Interviewer: The binder covers a surface made of the target's N-terminal stretch, a proline-rich loop and a strand near its C-terminus. The target is a bacterial YbhB/YbcL family Raf kinase inhibitor-like protein, and the design is a 76-residue minibinder.

Target: MQTIPIEHRHTDVGGKNQSPPLQWTDPPGPTKTFALVCVDPDAPGGDFVHWVVYNLPAETRRLDGGLSREPTLANGSSQGKNDFDQIGYDGPAPPPGKPHHYIFRLYALDTKLNLPAEATREQLEKAMQGHIVGQAELVGVYEHKE

Starting binder: QDEEGMMWLISLKLSDDESYSVAFYEDEDGELEPLIISPMNWNGEPPEYLEEDEMEEFLEENREALLEAVREFEAQ

Here is the predicted structure of the unmutated complex.
Amino acid sequence: MQTIPIEHRHTDVGGKNQSPPLQWTDPPGPTKTFALVCVDPDAPGGDFVHWVVYNLPAETRRLDGGLSREPTLANGSSQGKNDFDQIGYDGPAPPPGKPHHYIFRLYALDTKLNLPAEATREQLEKAMQGHIVGQAELVGVYEHKE
Amino acid sequence: QDEEGMMWLISLKLSDDESYSVAFYEDEDGELEPLIISPMNWNGEPPEYLEEDEMEEFLEENREALLEAVREFEAQ
Repeated sequence: MQTIPIEHRHTDVGGKNQSPPLQWTDPPGPTKTFALVCVDPDAPGGDFVHWVVYNLPAETRRLDGGLSREPTLANGSSQGKNDFDQIGYDGPAPPPGKPHHYIFRLYALDTKLNLPAEATREQLEKAMQGHIVGQAELVGVYEHKE
Repeated sequence: QDEEGMMWLISLKLSDDESYSVAFYEDEDGELEPLIISPMNWNGEPPEYLEEDEMEEFLEENREALLEAVREFEAQ
């Protein structure tokens, strides 16, 4: 099983905690913004949120690796609060024992969302209801061994 | 030592209606290693992931396109 490289793992497991670079294809025509959420559905308490991003501009096709932890990014998008109670990306740090999946869900939306910075995944998902015109997933795997 | 290198999450467009989401990294020998590959669609339904043998075939058929995508990404 292939695993997420150390650059993108949380510092608690010896990683560098950098967000991965992402690139996607042209979305459906009505797309006005994108949102991105990274979750670990294998966490003991259920979905554990590693990254929340929203209001990415319609022309966005990539995110560079190692994004800052700013509530508002240079392109005008917002970052929300993850389940480490931090803004931006925090990498995998699962308990030892079994592999976890880290799902990067990308949503194409037909509207800009009226959400403040630091919104949670739940607030984002509520705001997206009825506005999702496309959805894609990118996935990585990591198992903490020790 | 654990795996080192950049993980890439890149969409590869094969035709007007067919794209794939490819998560991969370059190993220490310079070979591309797939993590997960799935069809990328925008119709609101998540696709099923490719099995290991399907991923190996995909990577063989699309190796040059993936390398080009990485080079274009890095040139920015």

How do they fit together?

Designer: All structures and binding outcomes here are computer predictions, not measurements. The binder's first strand pairs with the target's backbone at P21 and Q23, where binder L9 rests against target P20, L22, F104 and L138. Binder W42 lies among target W24, P27, P28, F34 and L106, while the binder's acidic N-terminus reaches target R9.

Interviewer: Each mutant is built on the current lead, initially the starting design. How would M to E at position 6 change the binder's engagement with the target?

Designer: It weakens predicted engagement. Binder M6, in a loop, lies against target P21, and with glutamate the model finds no reliable placement for the binder. A charged side chain is probably a poor partner for the nonpolar proline ring.

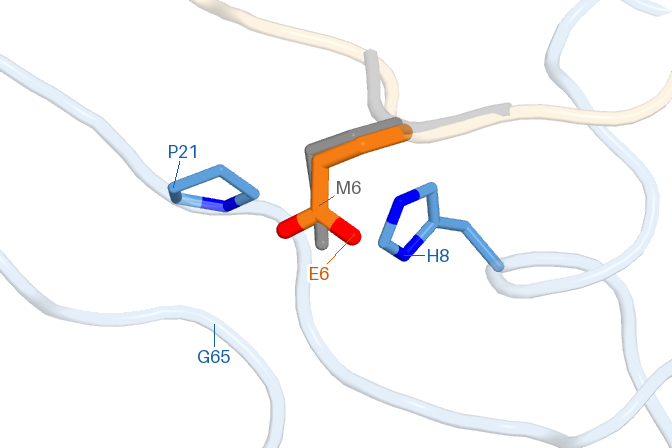
M to E at position 6 near target H8, P21 and G65, with the old side chain gray, the new one orange and target residues blue. The close-ups each come from a single predicted structure, whose polar contacts are dashed; the discussion ignores those that don't recur across predictions.

Interviewer: Does M to F at position 40 damage the interface?

Designer: No, it likely benefits binding. In this binder loop, methionine touches target W24 and A136, whereas phenylalanine touches A136 and L138. Binder S11 also gains a hydrogen bond to the backbone of target T25. A flat, rigid ring may cover this nonpolar patch better than a flexible chain. This mutant becomes the current lead.

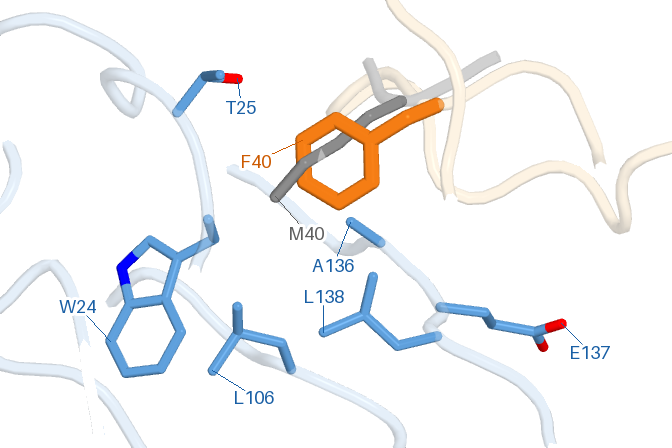
M to F at position 40, with target W24, T25, L106, A136, E137 and L138.

Interviewer: Is W to Y at position 8 an improvement over the current lead?

Designer: Yes, a predicted improvement, and it carries forward. Either ring, on the binder's first strand, rests against target P21, as aromatics often do with proline. Binder F73 loses a backbone hydrogen bond to target R62, so the contacts don't account for the gain.

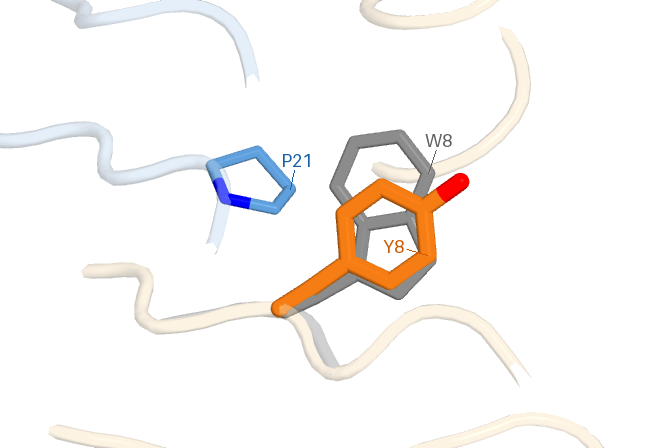
W to Y at position 8, beside target P21.

Interviewer: Which direction does binding move with Y to K at position 25?

Designer: Downward, in the prediction. Binder Y25, on the second strand, hydrogen-bonds to target Q2 and leans on P5. Lysine still reaches the proline but loses the bond to Q2, and binder S11 loses one to target T25. Tyrosine seems to suit this spot by offering both a nonpolar face and a polar tip.

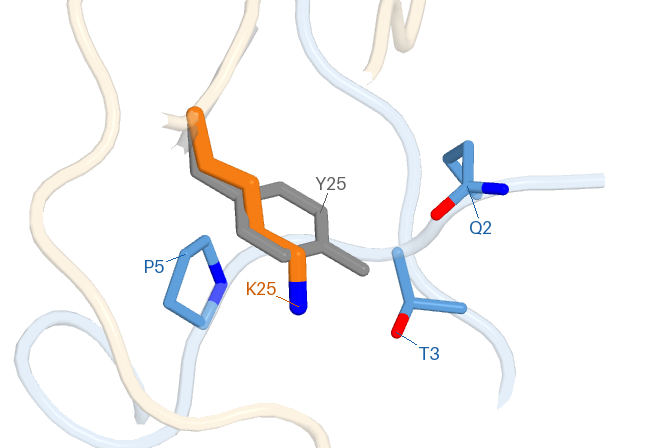
Y to K at position 25, with target Q2, T3 and P5.

Interviewer: Should N to F at position 41 be considered a gain-of-binding mutant?

Designer: No, it is predicted to lose a great deal of binding. Binder N41 only grazes target Q135 and A136, yet with phenylalanine the model cannot settle on a complex. Those light contacts explain little. Asparagine may support the shape of the loop that presents binder F40 and W42.

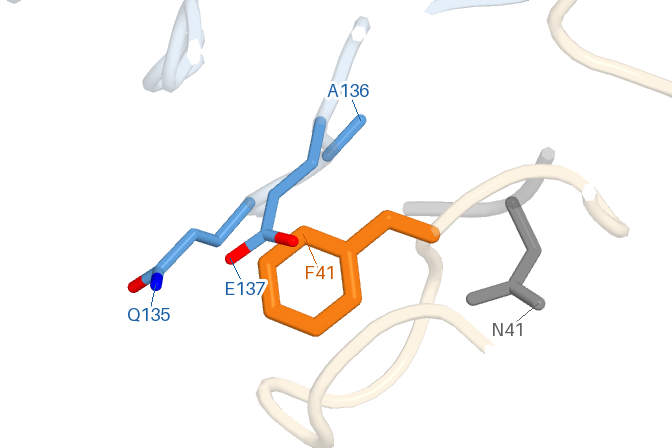
N to F at position 41, laid onto the earlier design's pose near target Q135, A136 and E137.

Interviewer: Is it correct to say that F to Y at position 40 outperforms the current lead?

Designer: No, it is predicted to underperform. Both rings contact target A136 and L138, and the mutant even gains a salt bridge from binder E72 to target R62. My inference is that the added hydroxyl is costly to bury against this nonpolar patch. Phenylalanine stays.

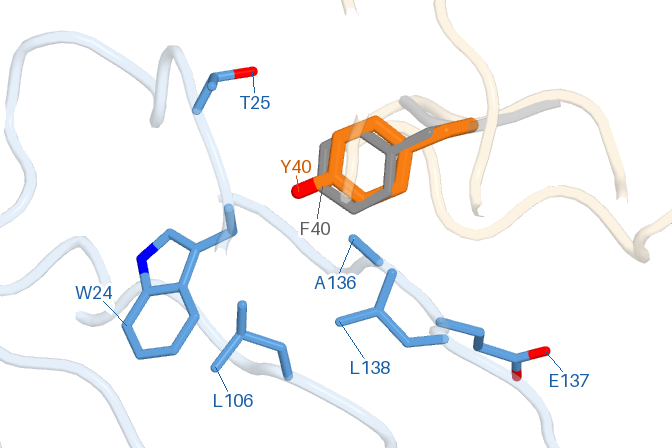
F to Y at position 40, with target W24, T25, L106, A136, E137 and L138.

Interviewer: How would I to L at position 10 change engagement?

Designer: It leaves modelled engagement about the same. Both isomers, on the binder's first strand, touch target Q23, so their branching seems to matter little. A backbone hydrogen bond between binder N43 and target Q135 disappears without evident cost. The current lead keeps isoleucine.

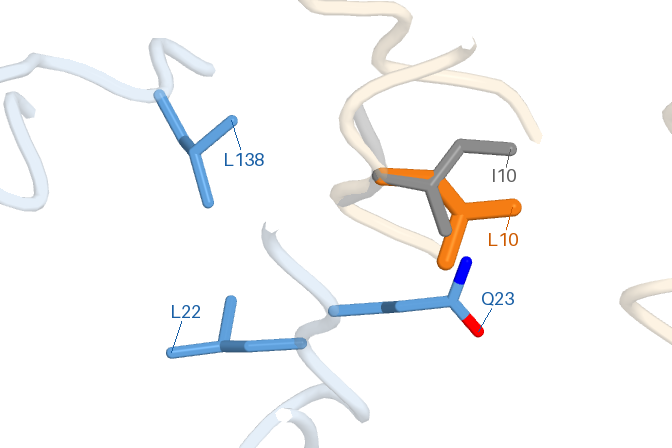
I to L at position 10, with target L22, Q23 and L138.

Interviewer: Does S to A at position 11 harm the interface?

Designer: No, binding is expected to benefit. Binder S11 pairs its backbone with target Q23 and hydrogen-bonds to T25. Alanine keeps the pairing, gives up the bonds to T25 and nestles against target W24. Binder F40 adds contacts with target T25, L106 and E137, though binder L9 loses target P20. Removing the hydroxyl may let the nonpolar surfaces close together. This is the new current lead.

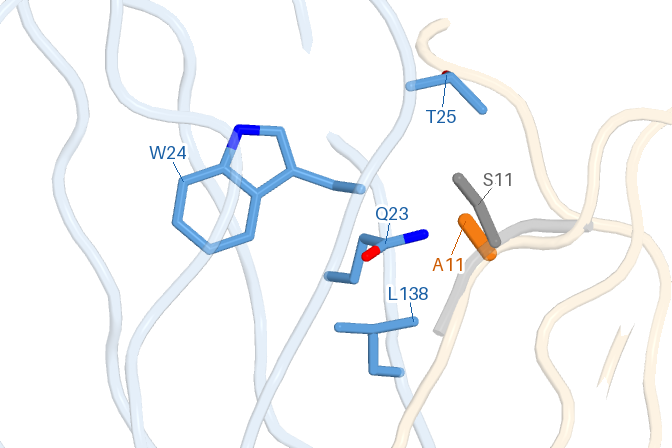
S to A at position 11, with target Q23, W24, T25 and L138.

Interviewer: Is N to I at position 41 an improvement over that lead?

Designer: No, the prediction is a large step backward. The asparagine's faint contact with target Q135 and A136 gives way to a complex the model cannot place with confidence, as with phenylalanine. Both replacements are bulky and hydrophobic, which suggests that this binder loop needs asparagine's small size, polarity or backbone flexibility.

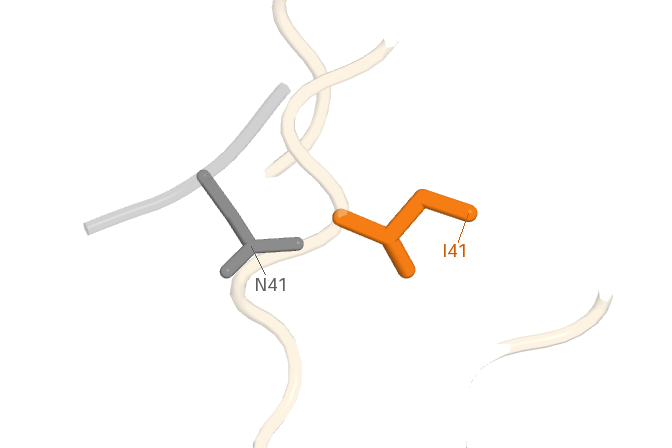
N to I at position 41, laid onto the earlier design's pose, with no target residue close enough to be drawn.

Interviewer: Which way does binding move with S to A at position 21?

Designer: Upward, by the model's estimate. Binder S21, on the second strand, touches target L138 and hydrogen-bonds to the backbone of V139. Alanine keeps only the leucine contact, which a small nonpolar side chain plausibly suits better. Farther off, binder E3 gains a hydrogen bond to target T3, contact with P5 and a salt bridge with R9, while binder D2, I10 and I36 lose contacts, so the cause may not be purely local. The edit joins the current lead.

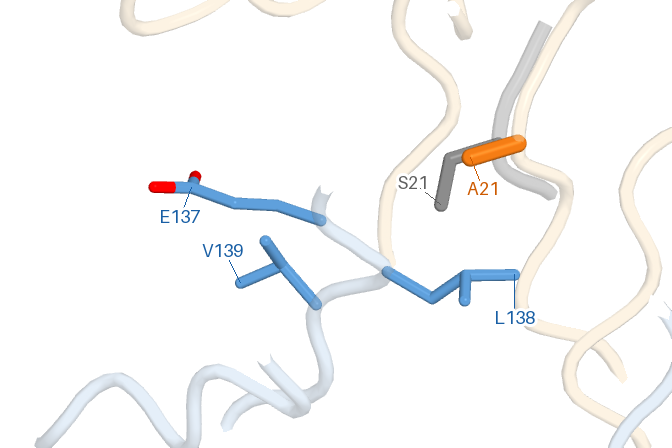
S to A at position 21, with target E137, L138 and V139.

Interviewer: Does E to F at position 33 count as a gain of binding?

Designer: No, predicted binding is roughly neutral. Glutamate and phenylalanine, on the binder's third strand, both lie against target Q2, and binder M7 loses its packing against target H8. Such different side chains faring alike suggests an undemanding position. The edit is not kept.

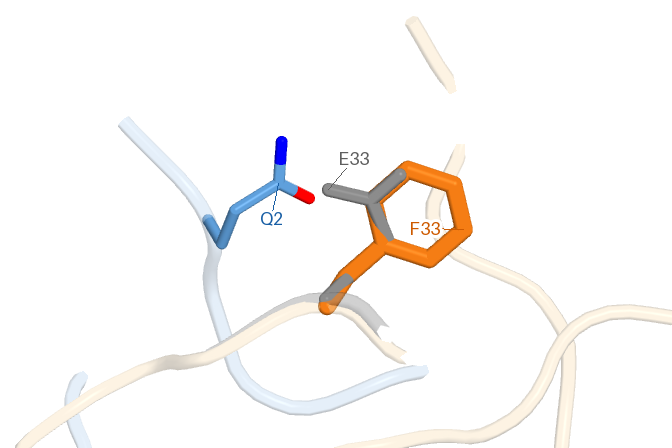
E to F at position 33, beside target Q2.

Interviewer: Would it be correct to say that L to S at position 35 outperforms the current lead?

Designer: No, it falls far short in the prediction. Binder L35, also on the third strand, fits against target Q2, T3, I4 and V141, bridging the N-terminal stretch and the late strand. With serine, no dependable binding arrangement emerges. A short, polar side chain probably leaves that hydrophobic space unfilled.

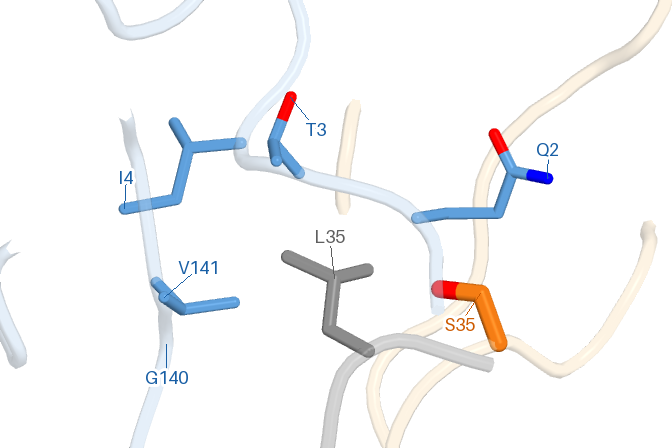
L to S at position 35, laid onto the earlier design's pose near target Q2, T3, I4, G140 and V141.

Interviewer: On the current lead, how would M to E at position 6 change engagement?

Designer: It again weakens computed engagement. Binder M6 now touches target H8 as well as P21, and glutamate retains only P21. Binder E3 loses target P5, while binder D2 picks up target I6. The binder can be placed this time, but both results suggest that methionine's nonpolar length suits the site better than a charge.

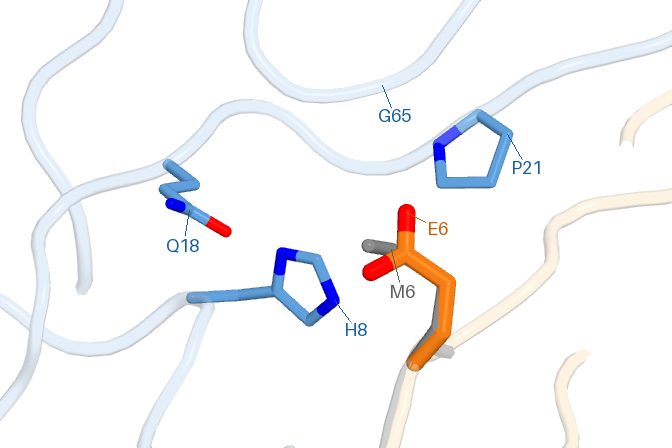
M to E at position 6, with target H8, Q18, P21 and G65.

Interviewer: Does D to E at position 53 damage the interface?

Designer: No, binding likely holds. This position is in the binder's helix, and neither residue makes lasting contact with the target. The edit preserves the charge and adds only a little length, so the lack of change is unsurprising. Aspartate stays.

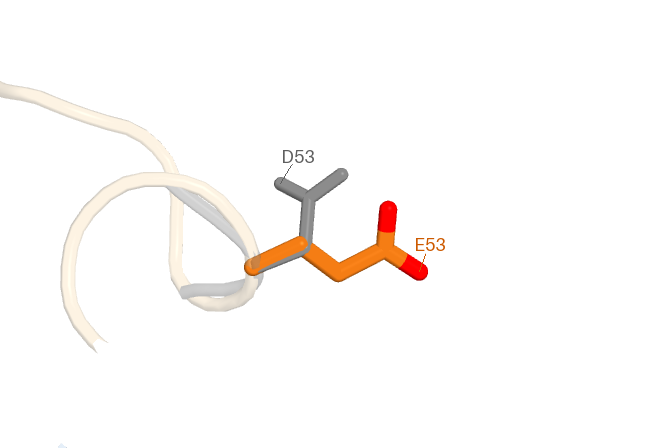
D to E at position 53, with no target residue close enough to be drawn.

Interviewer: Is G to R at position 5 an improvement over the current lead?

Designer: No, it is a predicted step backward. Binder G5 makes a backbone hydrogen bond to target E7, whereas arginine lies against target P5 instead. Binder D2 loses its salt bridge with target R9, and binder E3 loses its hold on target T3 and P5. Glycine may allow a bend that keeps this acidic tail in place.

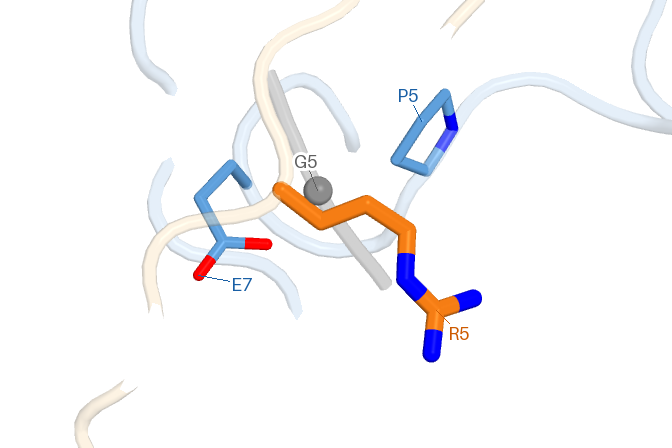
G to R at position 5, with target P5 and E7.

Interviewer: Where does binding go with A to M at position 21?

Designer: Down, the model predicts. Methionine touches target L138 as alanine does, but binder Y25 and E33 lose packing against target Q2, and binder E3 loses target P5. Binder E4 gains contact with target I6. The longer side chain may nudge the binder's sheet out of position. Taken with serine, this points to a site best filled by something both small and nonpolar.

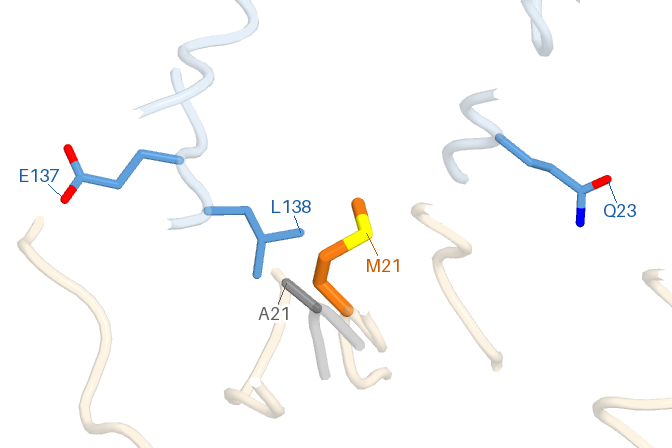
A to M at position 21, with target Q23, E137 and L138.

Interviewer: Should M to I at position 7 be considered a gain of binding?

Designer: No, it is expected to lose binding. In the binder's N-terminal loop, both residues contact target I4, P5, H8 and P20 and form a backbone hydrogen bond to H8. The differences lie elsewhere. Binder E3 loses target T3, P5 and R9, and binder E4 comes close to the like charge of target E7, although binder I10 and N43 regain contacts. Isoleucine's branching near the backbone may redirect the tail.

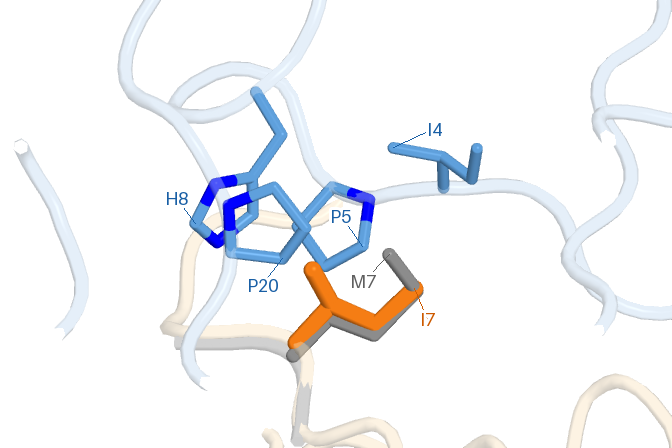
M to I at position 7, with target I4, P5, H8 and P20.

Interviewer: Is it correct that E to Q at position 4 outperforms the current lead?

Designer: No, predicted performance is on par. Either side chain in this binder loop only brushes target P5, I6 and E7, so the charge here seems to matter little. The current lead stands.

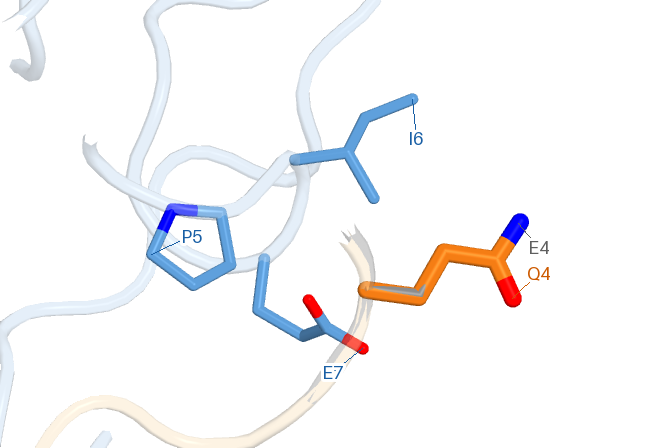
E to Q at position 4, with target P5, I6 and E7.

Interviewer: Which design comes out best overall?

Designer: The one combining M to F at position 40, W to Y at position 8, and S to A at positions 11 and 21. It is predicted to bind far better than the starting design, with a confidently modelled interface.

Final binder: QDEEGMMYLIALKLSDDESYAVAFYEDEDGELEPLIISPFNWNGEPPEYLEEDEMEEFLEENREALLEAVREFEAQ

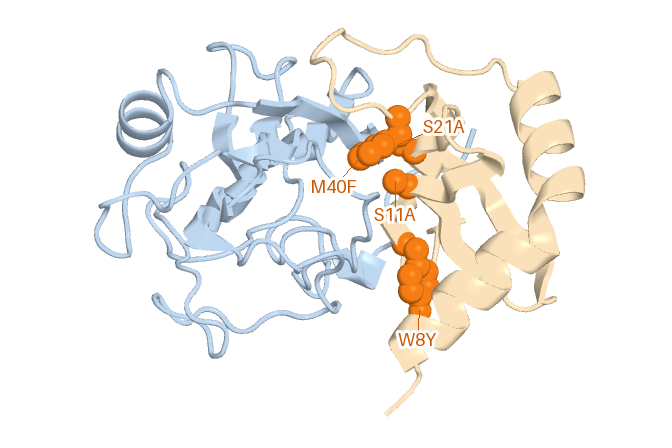
The whole final complex, with the target pale blue, the binder pale orange and the side chains that differ from the start as orange spheres.

Interviewer: What does this target want from a binder?

Designer: The predictions favor backbone pairing with target P21 and Q23, surrounded by well-fitted nonpolar side chains. Binder L9, W42 and F73 make broad contacts, though no edit tests them. Binder position 35 favors leucine against target I4 and V141, and position 40 favors phenylalanine over methionine or tyrosine against A136 and L138. Binder positions 11 and 21 favor alanine beside target W24 and L138, even at the expense of hydrogen bonds. Tyrosine suits binder positions 8 and 25, beside target P21 and P5 respectively. In the binder's tail, the predictions favor keeping G5, M6 and M7, with D2 and E3 reaching target R9.

They argue against charges replacing binder M6 or Y25, arginine at 5, branching at 7, bulk at 21 and, most strongly, serine at 35 or a large hydrophobic residue in place of binder N41. Binder positions 4, 10, 33 and 53 tolerate the edits tried, with no predicted gain.